# Designing a minibinder for ribosomal silencing factor RsfS

The target is ribosomal silencing factor RsfS from Spirochaetota.

Target sequence: MKKEQEIAKEFIKILDDKKVEDISCIMISEALPIADYFIIGTVQSSHQVSAIVKEAEDLARKFNFRIINRHATEQNGWFLLDFNIVIIHLFTPEMREYYQLENLWKKYAVNKESLEPLKH

Starting binder: MKIVRNLSEEEKEELYQKIIDFLREARRRGKLTSRIRAQAFLMLAAVEQGKVEEFEYDDEKLVLEAPTPEDDGYFVYEIDVDGRAKSELRKREQ

Structure prediction before any mutation:
Amino acid sequence: MKKEQEIAKEFIKILDDKKVEDISCIMISEALPIADYFIIGTVQSSHQVSAIVKEAEDLARKFNFRIINRHATEQNGWFLLDFNIVIIHLFTPEMREYYQLENLWKKYAVNKESLEPLKH
Amino acid sequence: MKIVRNLSEEEKEELYQKIIDFLREARRRGKLTSRIRAQAFLMLAAVEQGKVEEFEYDDEKLVLEAPTPEDDGYFVYEIDVDGRAKSELRKREQ
Repeated sequence: MKKEQEIAKEFIKILDDKKVEDISCIMISEALPIADYFIIGTVQSSHQVSAIVKEAEDLARKFNFRIINRHATEQNGWFLLDFNIVIIHLFTPEMREYYQLENLWKKYAVNKESLEPLKH
Repeated sequence: MKIVRNLSEEEKEELYQKIIDFLREARRRGKLTSRIRAQAFLMLAAVEQGKVEEFEYDDEKLVLEAPTPEDDGYFVYEIDVDGRAKSELRKREQ
């Protein structure tokens, strides 16, 4: 398993353990050479996000990642966790529906457990 | 740059390409920060859905405005090739 895949799976596990809903994973490196994975999920509050950030930072240290944004960037129901090669977008339900970010790169979506491409 | 509320498919492609060109130029300059990447992705999503009220760009900077979900305000997104990115929420006049 590639290092970036292992990292993405570990972040997805954190999100799943914290009850993030509708988790999607996009192998964005296939579309743009600026990151390897986007992980997108739905959260209900900034409190839930804070719990995720704490575990995500611990995971980042385990992989010797430099945490570029140590605090989630919050903007009206959008929370960004940037770990350089993996970028996590957490949205409230309203903002998830508004942006529909995963639809932009739907053909690069992967199964969240295996990271294998989804059927188009 | 013309103010548009609902983009044509041609306008979407133009803005999409312009945003990608900004990302490439910022990378070429060694200024592709996480904030630019994050902001550009939200701007691309807004463009794809035609949720652009106004945009303005030159060779160094792009500014894009998109309505909030309830259309009681709008987001202002800005990126430049020198690694700056910002966003703000503005309320509409009542």

Every structure and every effect on binding described here is computed, not measured.

1. What does F41Y+E70Q do to the starting binder? F41, on its second helix, rests against target I34, F38 and W105, while binder E70 lies near the like-charged target E94. Predicted binding is about the same, so the start remains the parent sequence. The tyrosine trades W105 for target I87 and H89, and the glutamine hydrogen-bonds to E94, but together these bring no net gain.

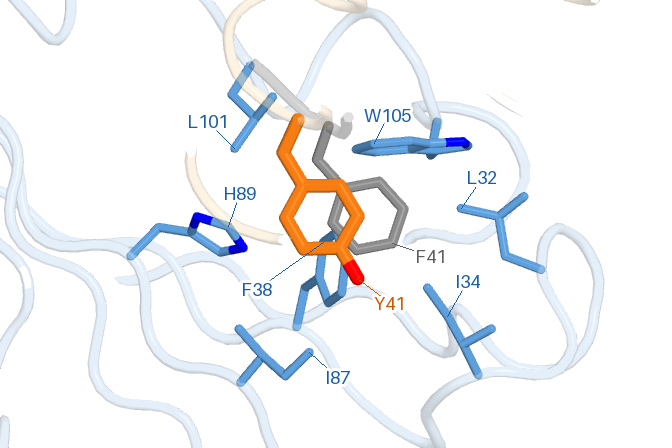
F41Y is shown with the old side chain in gray, the new one in orange and target residues, including I34, F38, H89 and W105, in blue. Dashes in these pictures mark polar contacts in a single prediction; the description keeps to bonds found in a majority of the models.

2. How about F41N+A66R, which replaces the same phenylalanine and a binder strand alanine that grazes target Y98? This candidate ranks lower and is dropped. The model cannot place it reliably, so there are no contacts to read. A polar amide may suit the hydrophobic patch poorly, or the arginine may crowd Y98.

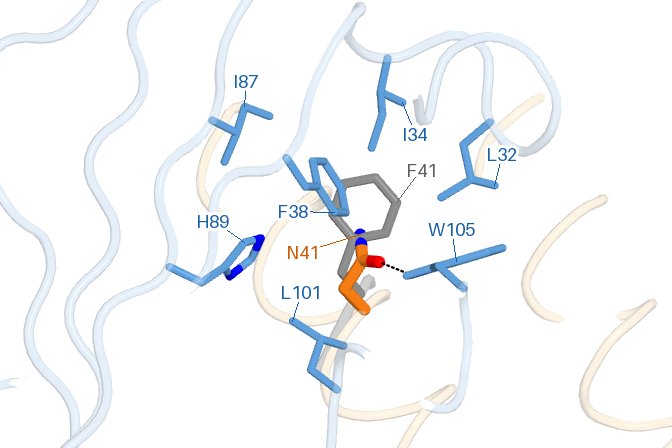
F41N is shown near target I34, F38 and W105.

3. What follows from Q49M+K51F? Binder Q49 hydrogen-bonds to the backbone of target Y98 and Y99, and binder K51 leans on Y98. The modelled interaction gets weaker, and the parent sequence stays. The pose is uncertain, but methionine cannot donate the glutamine's hydrogen bonds, which is one plausible cost.

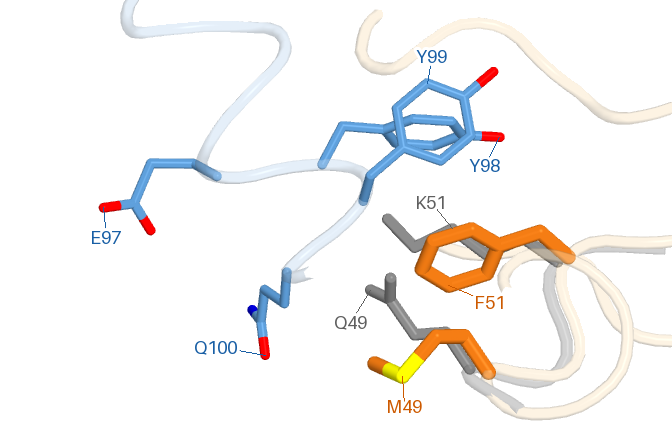
Q49M+K51F is shown beside target Y98, Y99 and Q100.

4. Where does L23K+L32F lead? Both binder leucines meet target I34, L23 lightly from the first helix and L32 more fully from a loop. The candidate is a poorer predicted binder and is set aside. No dependable pose emerges; a charge or a bulkier ring may fit badly around that isoleucine.

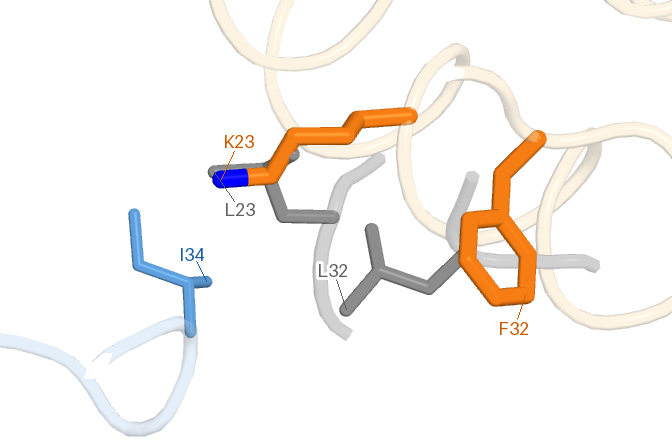
L23K+L32F is shown around target I34.

5. What about A46M, at a position on the binder's second helix with no lasting target contact? Predicted binding is stronger, and this becomes the parent sequence. Methionine reaches target Y98 and Y99, although binder Q49 no longer nestles against Y99. As the only change, it earns the credit, probably because its long, flexible side chain covers aromatic surface that alanine cannot reach.

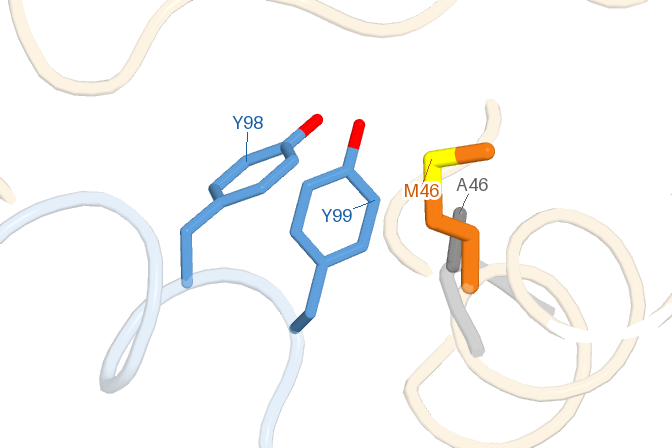
A46M is shown with target Y98 and Y99.

6. How does A45W+Y77F fare? Binder A45 brushes target Y99, L101 and L104, and binder Y77 hydrogen-bonds to Y99. The candidate ranks far lower and is discarded. Its placement is unreliable, leaving two suspects: a large indole where there may be room only for a methyl group, and the missing hydroxyl.

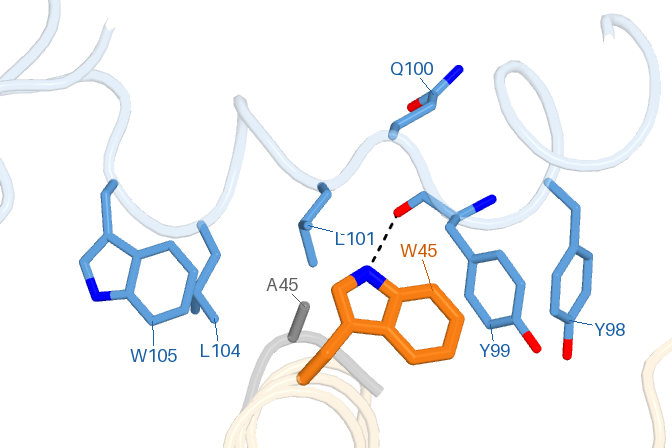
A45W is shown among target Y99, L101 and L104.

7. And I3V+Y77F, which removes the same hydrogen-bonding hydroxyl and shortens a binder residue away from the interface? The modelled interaction holds steady, and the parent sequence is kept. F77 still lies against target Y99, and V3 stays clear of the target. The hydrogen bond seems dispensable, which points to A45W as the problem in the previous candidate.

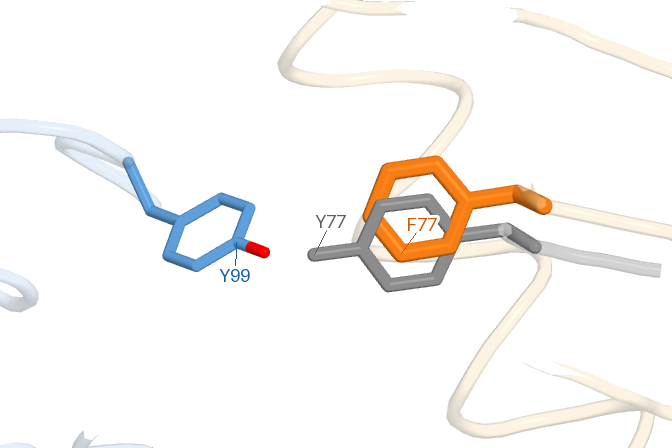
Y77F is shown next to target Y99.

8. What comes of R35L+E48A, both on the binder's second helix? R35 has no regular partner, while E48 lies along target L104. Predicted binding is essentially unchanged, and neither change is adopted. The leucine just reaches target N69, and the alanine keeps only a faint contact with L104, suggesting that the glutamate contributes little there.

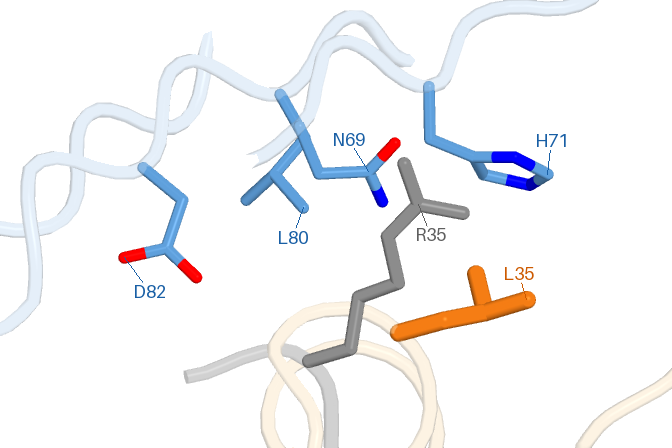
R35L is shown near target N69, H71, L80 and D82.

9. What happens with L23M+K51L, given that binder L23 skims target I34 and binder K51 rests on target Y98? The candidate ranks level with the parent sequence, which stays. L51 keeps the Y98 contact, so a charge seems unnecessary there, while M23 falls away from the target. Binder Y77 settles against target Y99, but binder M46 leaves Y98 and binder Q49 loses its hydrogen bond to Y99.

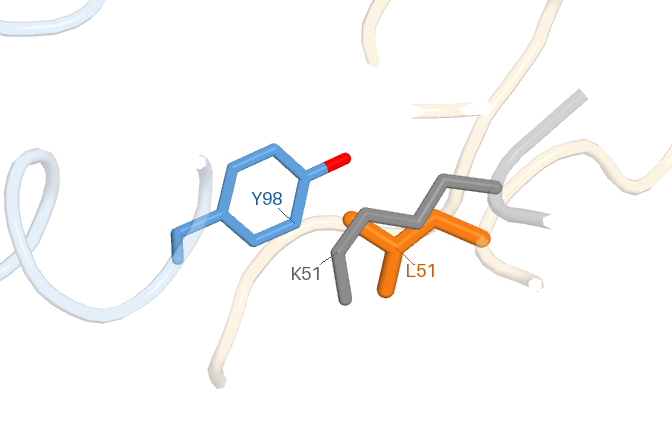
K51L is shown beside target Y98.

10. What is the effect of A38G+L44M? On the binder's second helix, A38 touches target L80 and L44 touches target W105. This candidate is predicted to bind more tightly and becomes the parent sequence. The glycine makes only light contact with target W78, L80 and H89, and the methionine retains W105. Losing a methyl group may let the helix settle, or methionine may fit the indole better; the contacts do not say which.

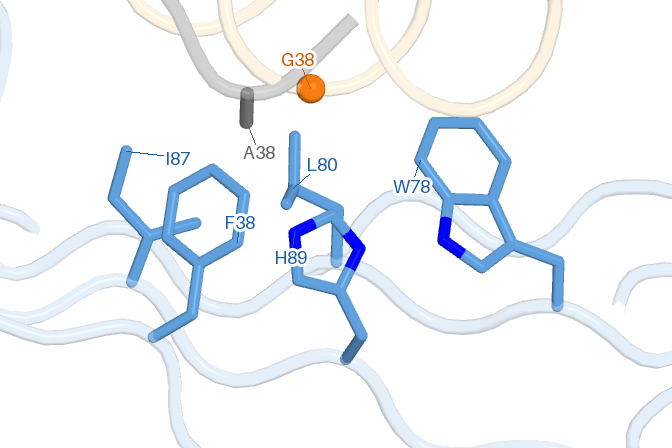
A38G is shown facing target W78, L80 and H89.

11. How does the model treat E48F+T68A? Binder E48 lies along target L104, and T68, in a binder loop, grazes target Y98. The modelled interaction gets much stronger, and both changes are carried forward. F48 covers target N103 as well as L104, A68 has no lasting contact, and binder F41 picks up target I28. A broad ring burying the leucine is the likeliest reason, though its effect is not isolated.

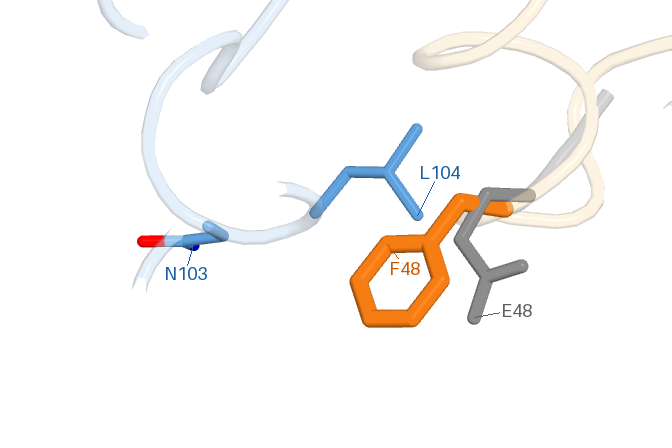
E48F is shown with target N103 and L104.

12. What does F48H+L89G bring? It replaces the ring that covers target N103 and L104, along with a binder strand leucine that brushes target N76. Predicted binding is weaker, so the parent sequence stands. H48 keeps only L104 and G89 makes no regular contact, although binder K51 gains a hydrogen bond to the backbone of target Y98. The smaller, more polar ring may cover less surface, and glycine may loosen the strand.

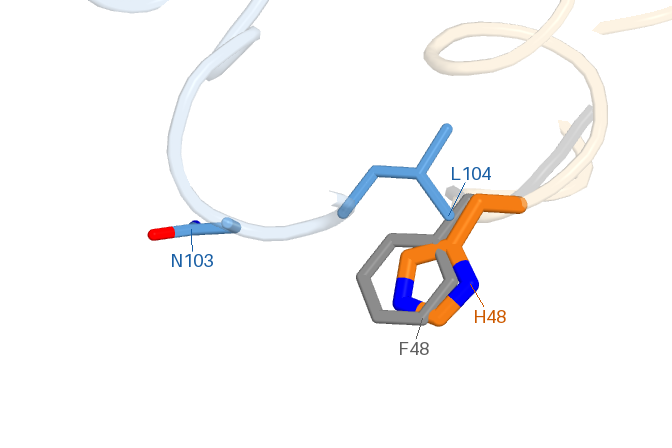
F48H is shown with target N103 and L104.

13. What of A66W+E88S, at binder strand positions that lightly touch target Y98 and Q75, respectively? The result is a much poorer predicted binder and is not kept. The tryptophan reaches target Y98 and Y99, and the serine loses contact. Binder Q39 gains target W78, but binder F41, Q49 and P69 lose target I28, Q100 and E94, respectively. The bulky ring may push the partners out of register, offsetting its own new contacts.

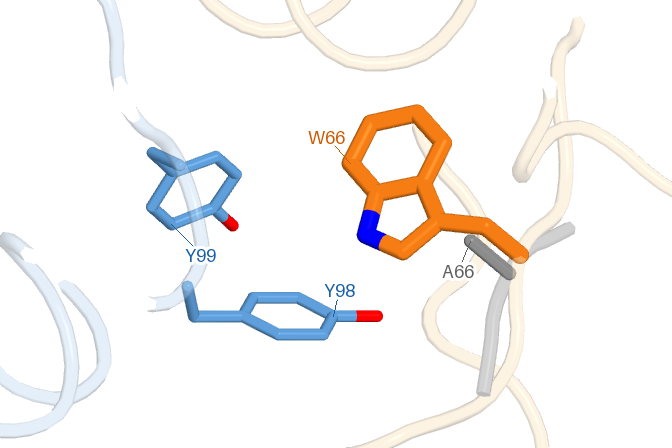
A66W is shown against target Y98 and Y99.

14. How does R37K+F41T compare? Binder R37 forms a salt bridge with target D82 and hydrogen-bonds to the backbone of target I34 and N84; binder F41 touches target I28, L32, I34, F38 and W105. The candidate ranks higher and becomes the parent sequence. Lysine gives up the backbone bonds but keeps the salt bridge, and threonine meets target F38, H89, L101 and W105. Binder L23 and M44 now rest on target I34 and L32, respectively, so the smaller residues may allow a closer fit. Threonine has a methyl group that the earlier asparagine lacks, though neither is tested alone.

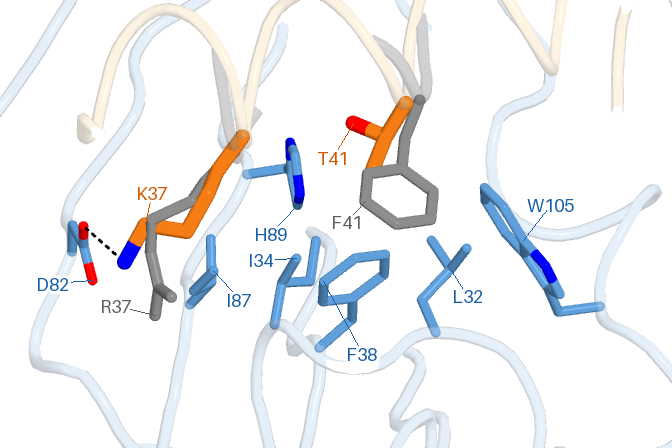
R37K+F41T is shown among target I34, F38, D82, H89 and W105.

15. What results from R27K+F75K? Binder R27 lies against target P33 and hydrogen-bonds to its backbone, while binder F75 rests on target Y98. Predicted binding hardly moves, and the parent sequence is retained. K27 preserves the hydrogen bond, which may be what counts there, and K75 only skims target Q75.

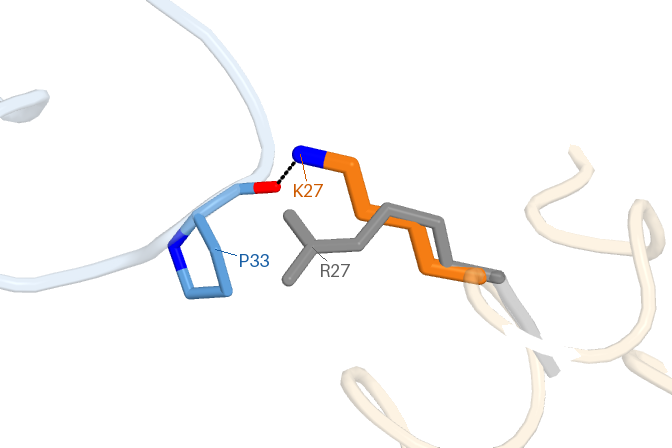
R27K is shown next to target P33.

16. And R24K+F75K, which again replaces the ring on target Y98, this time with a change to a binder arginine that has no regular partner? This candidate ranks about the same and is not adopted. K24 grazes target P33, and K75 grazes target E74 and Y99. Two level results suggest that the ring of binder F75 adds little.

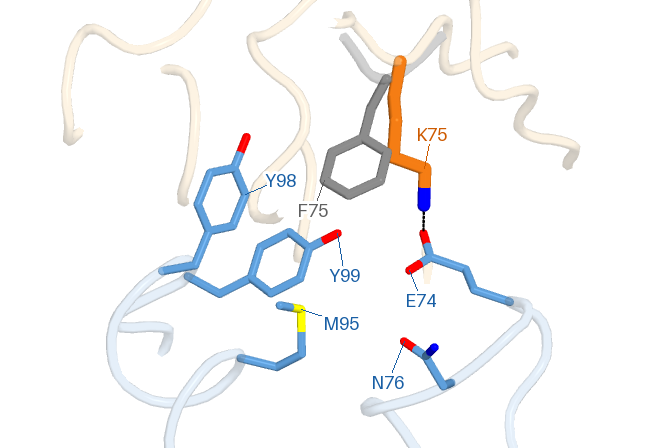
F75K is shown near target E74, Y98 and Y99.

17. What does R35L+L42V do? Binder R35 has no lasting contact, whereas binder L42 sits among target W78, F91 and Y99. The candidate is predicted to bind more weakly and is dropped. L35 brushes target T73, and the shorter valine no longer reaches F91. Since R35L appeared in an earlier level result, an underfilled aromatic pocket is the likelier cause.

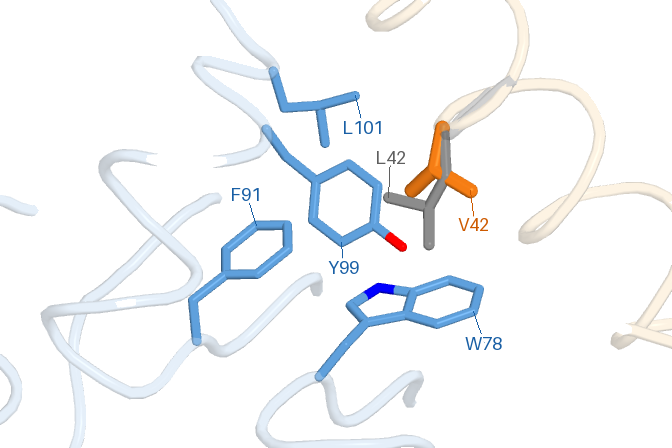
L42V is shown among target W78, F91 and Y99.

18. What about R27K+L42K, which changes the binder's partner for target P33 and the leucine in that same pocket? The modelled interaction gets weaker, and the parent sequence stays. K27 loses its hydrogen bond, and K42 keeps only target W78. Neighbouring contacts shift too, with binder T41 gaining W78 and binder A45 losing target L101. R27K was tolerated before, so a charge in the aromatic pocket is probably the main cost.

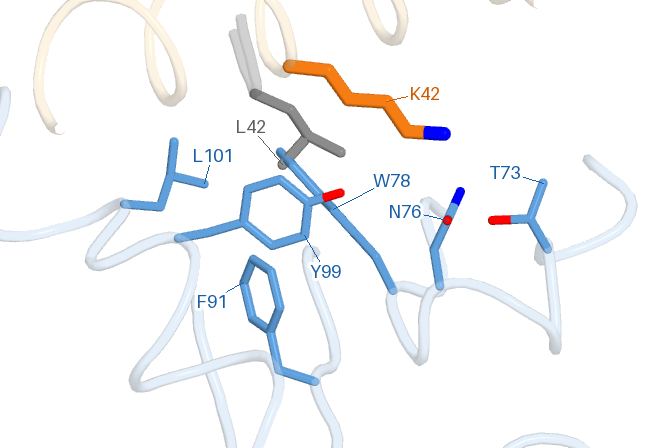
L42K is shown among target W78, F91 and Y99.

The best design is candidate 14, which carries R37K+A38G+F41T+L44M+A46M+E48F+T68A. It ranks far higher than the start, and its interface is modelled with confidence.

Final binder: MKIVRNLSEEEKEELYQKIIDFLREARRRGKLTSRIKGQATLMMAMVFQGKVEEFEYDDEKLVLEAPAPEDDGYFVYEIDVDGRAKSELRKREQ

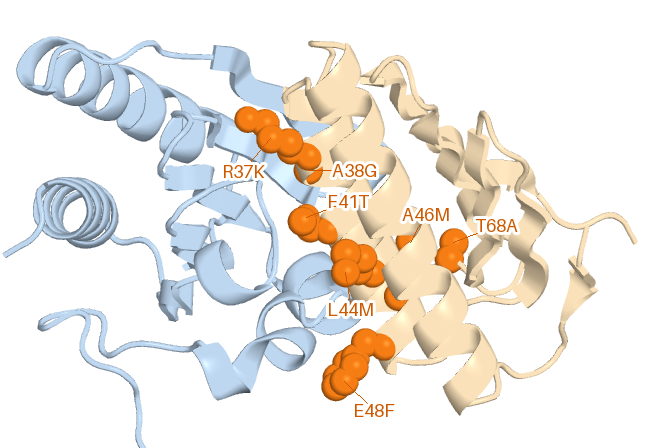
The final complex is shown with the target in pale blue, the binder in pale orange and the side chains that differ from the start as orange spheres.

What does this target want from a binder? The predictions favor a helix laid across its hydrophobic and aromatic surface, with side chains sized to each site. On the binder, that means leucine at 42 for target W78, F91 and Y99, methionine at 46 for target Y98 and Y99, and phenylalanine at 48 for target N103 and L104. Small residues at binder 38, 41 and 45 and methionine at 44 complete the fit, though most of this evidence comes from paired changes. The favored design also keeps polar anchors: a positive charge at binder 37 for target D82, glutamine at 49 for the backbone of target Y98 and Y99, and a hydrogen-bond donor at 27 for target P33.

Binder positions 75 and 77 appear more forgiving. The predictions argue against bulk at binder 45 or 66, a shorter or charged residue at 42 and, more tentatively, asparagine at 41, histidine at 48 or the loss of glutamine at 49.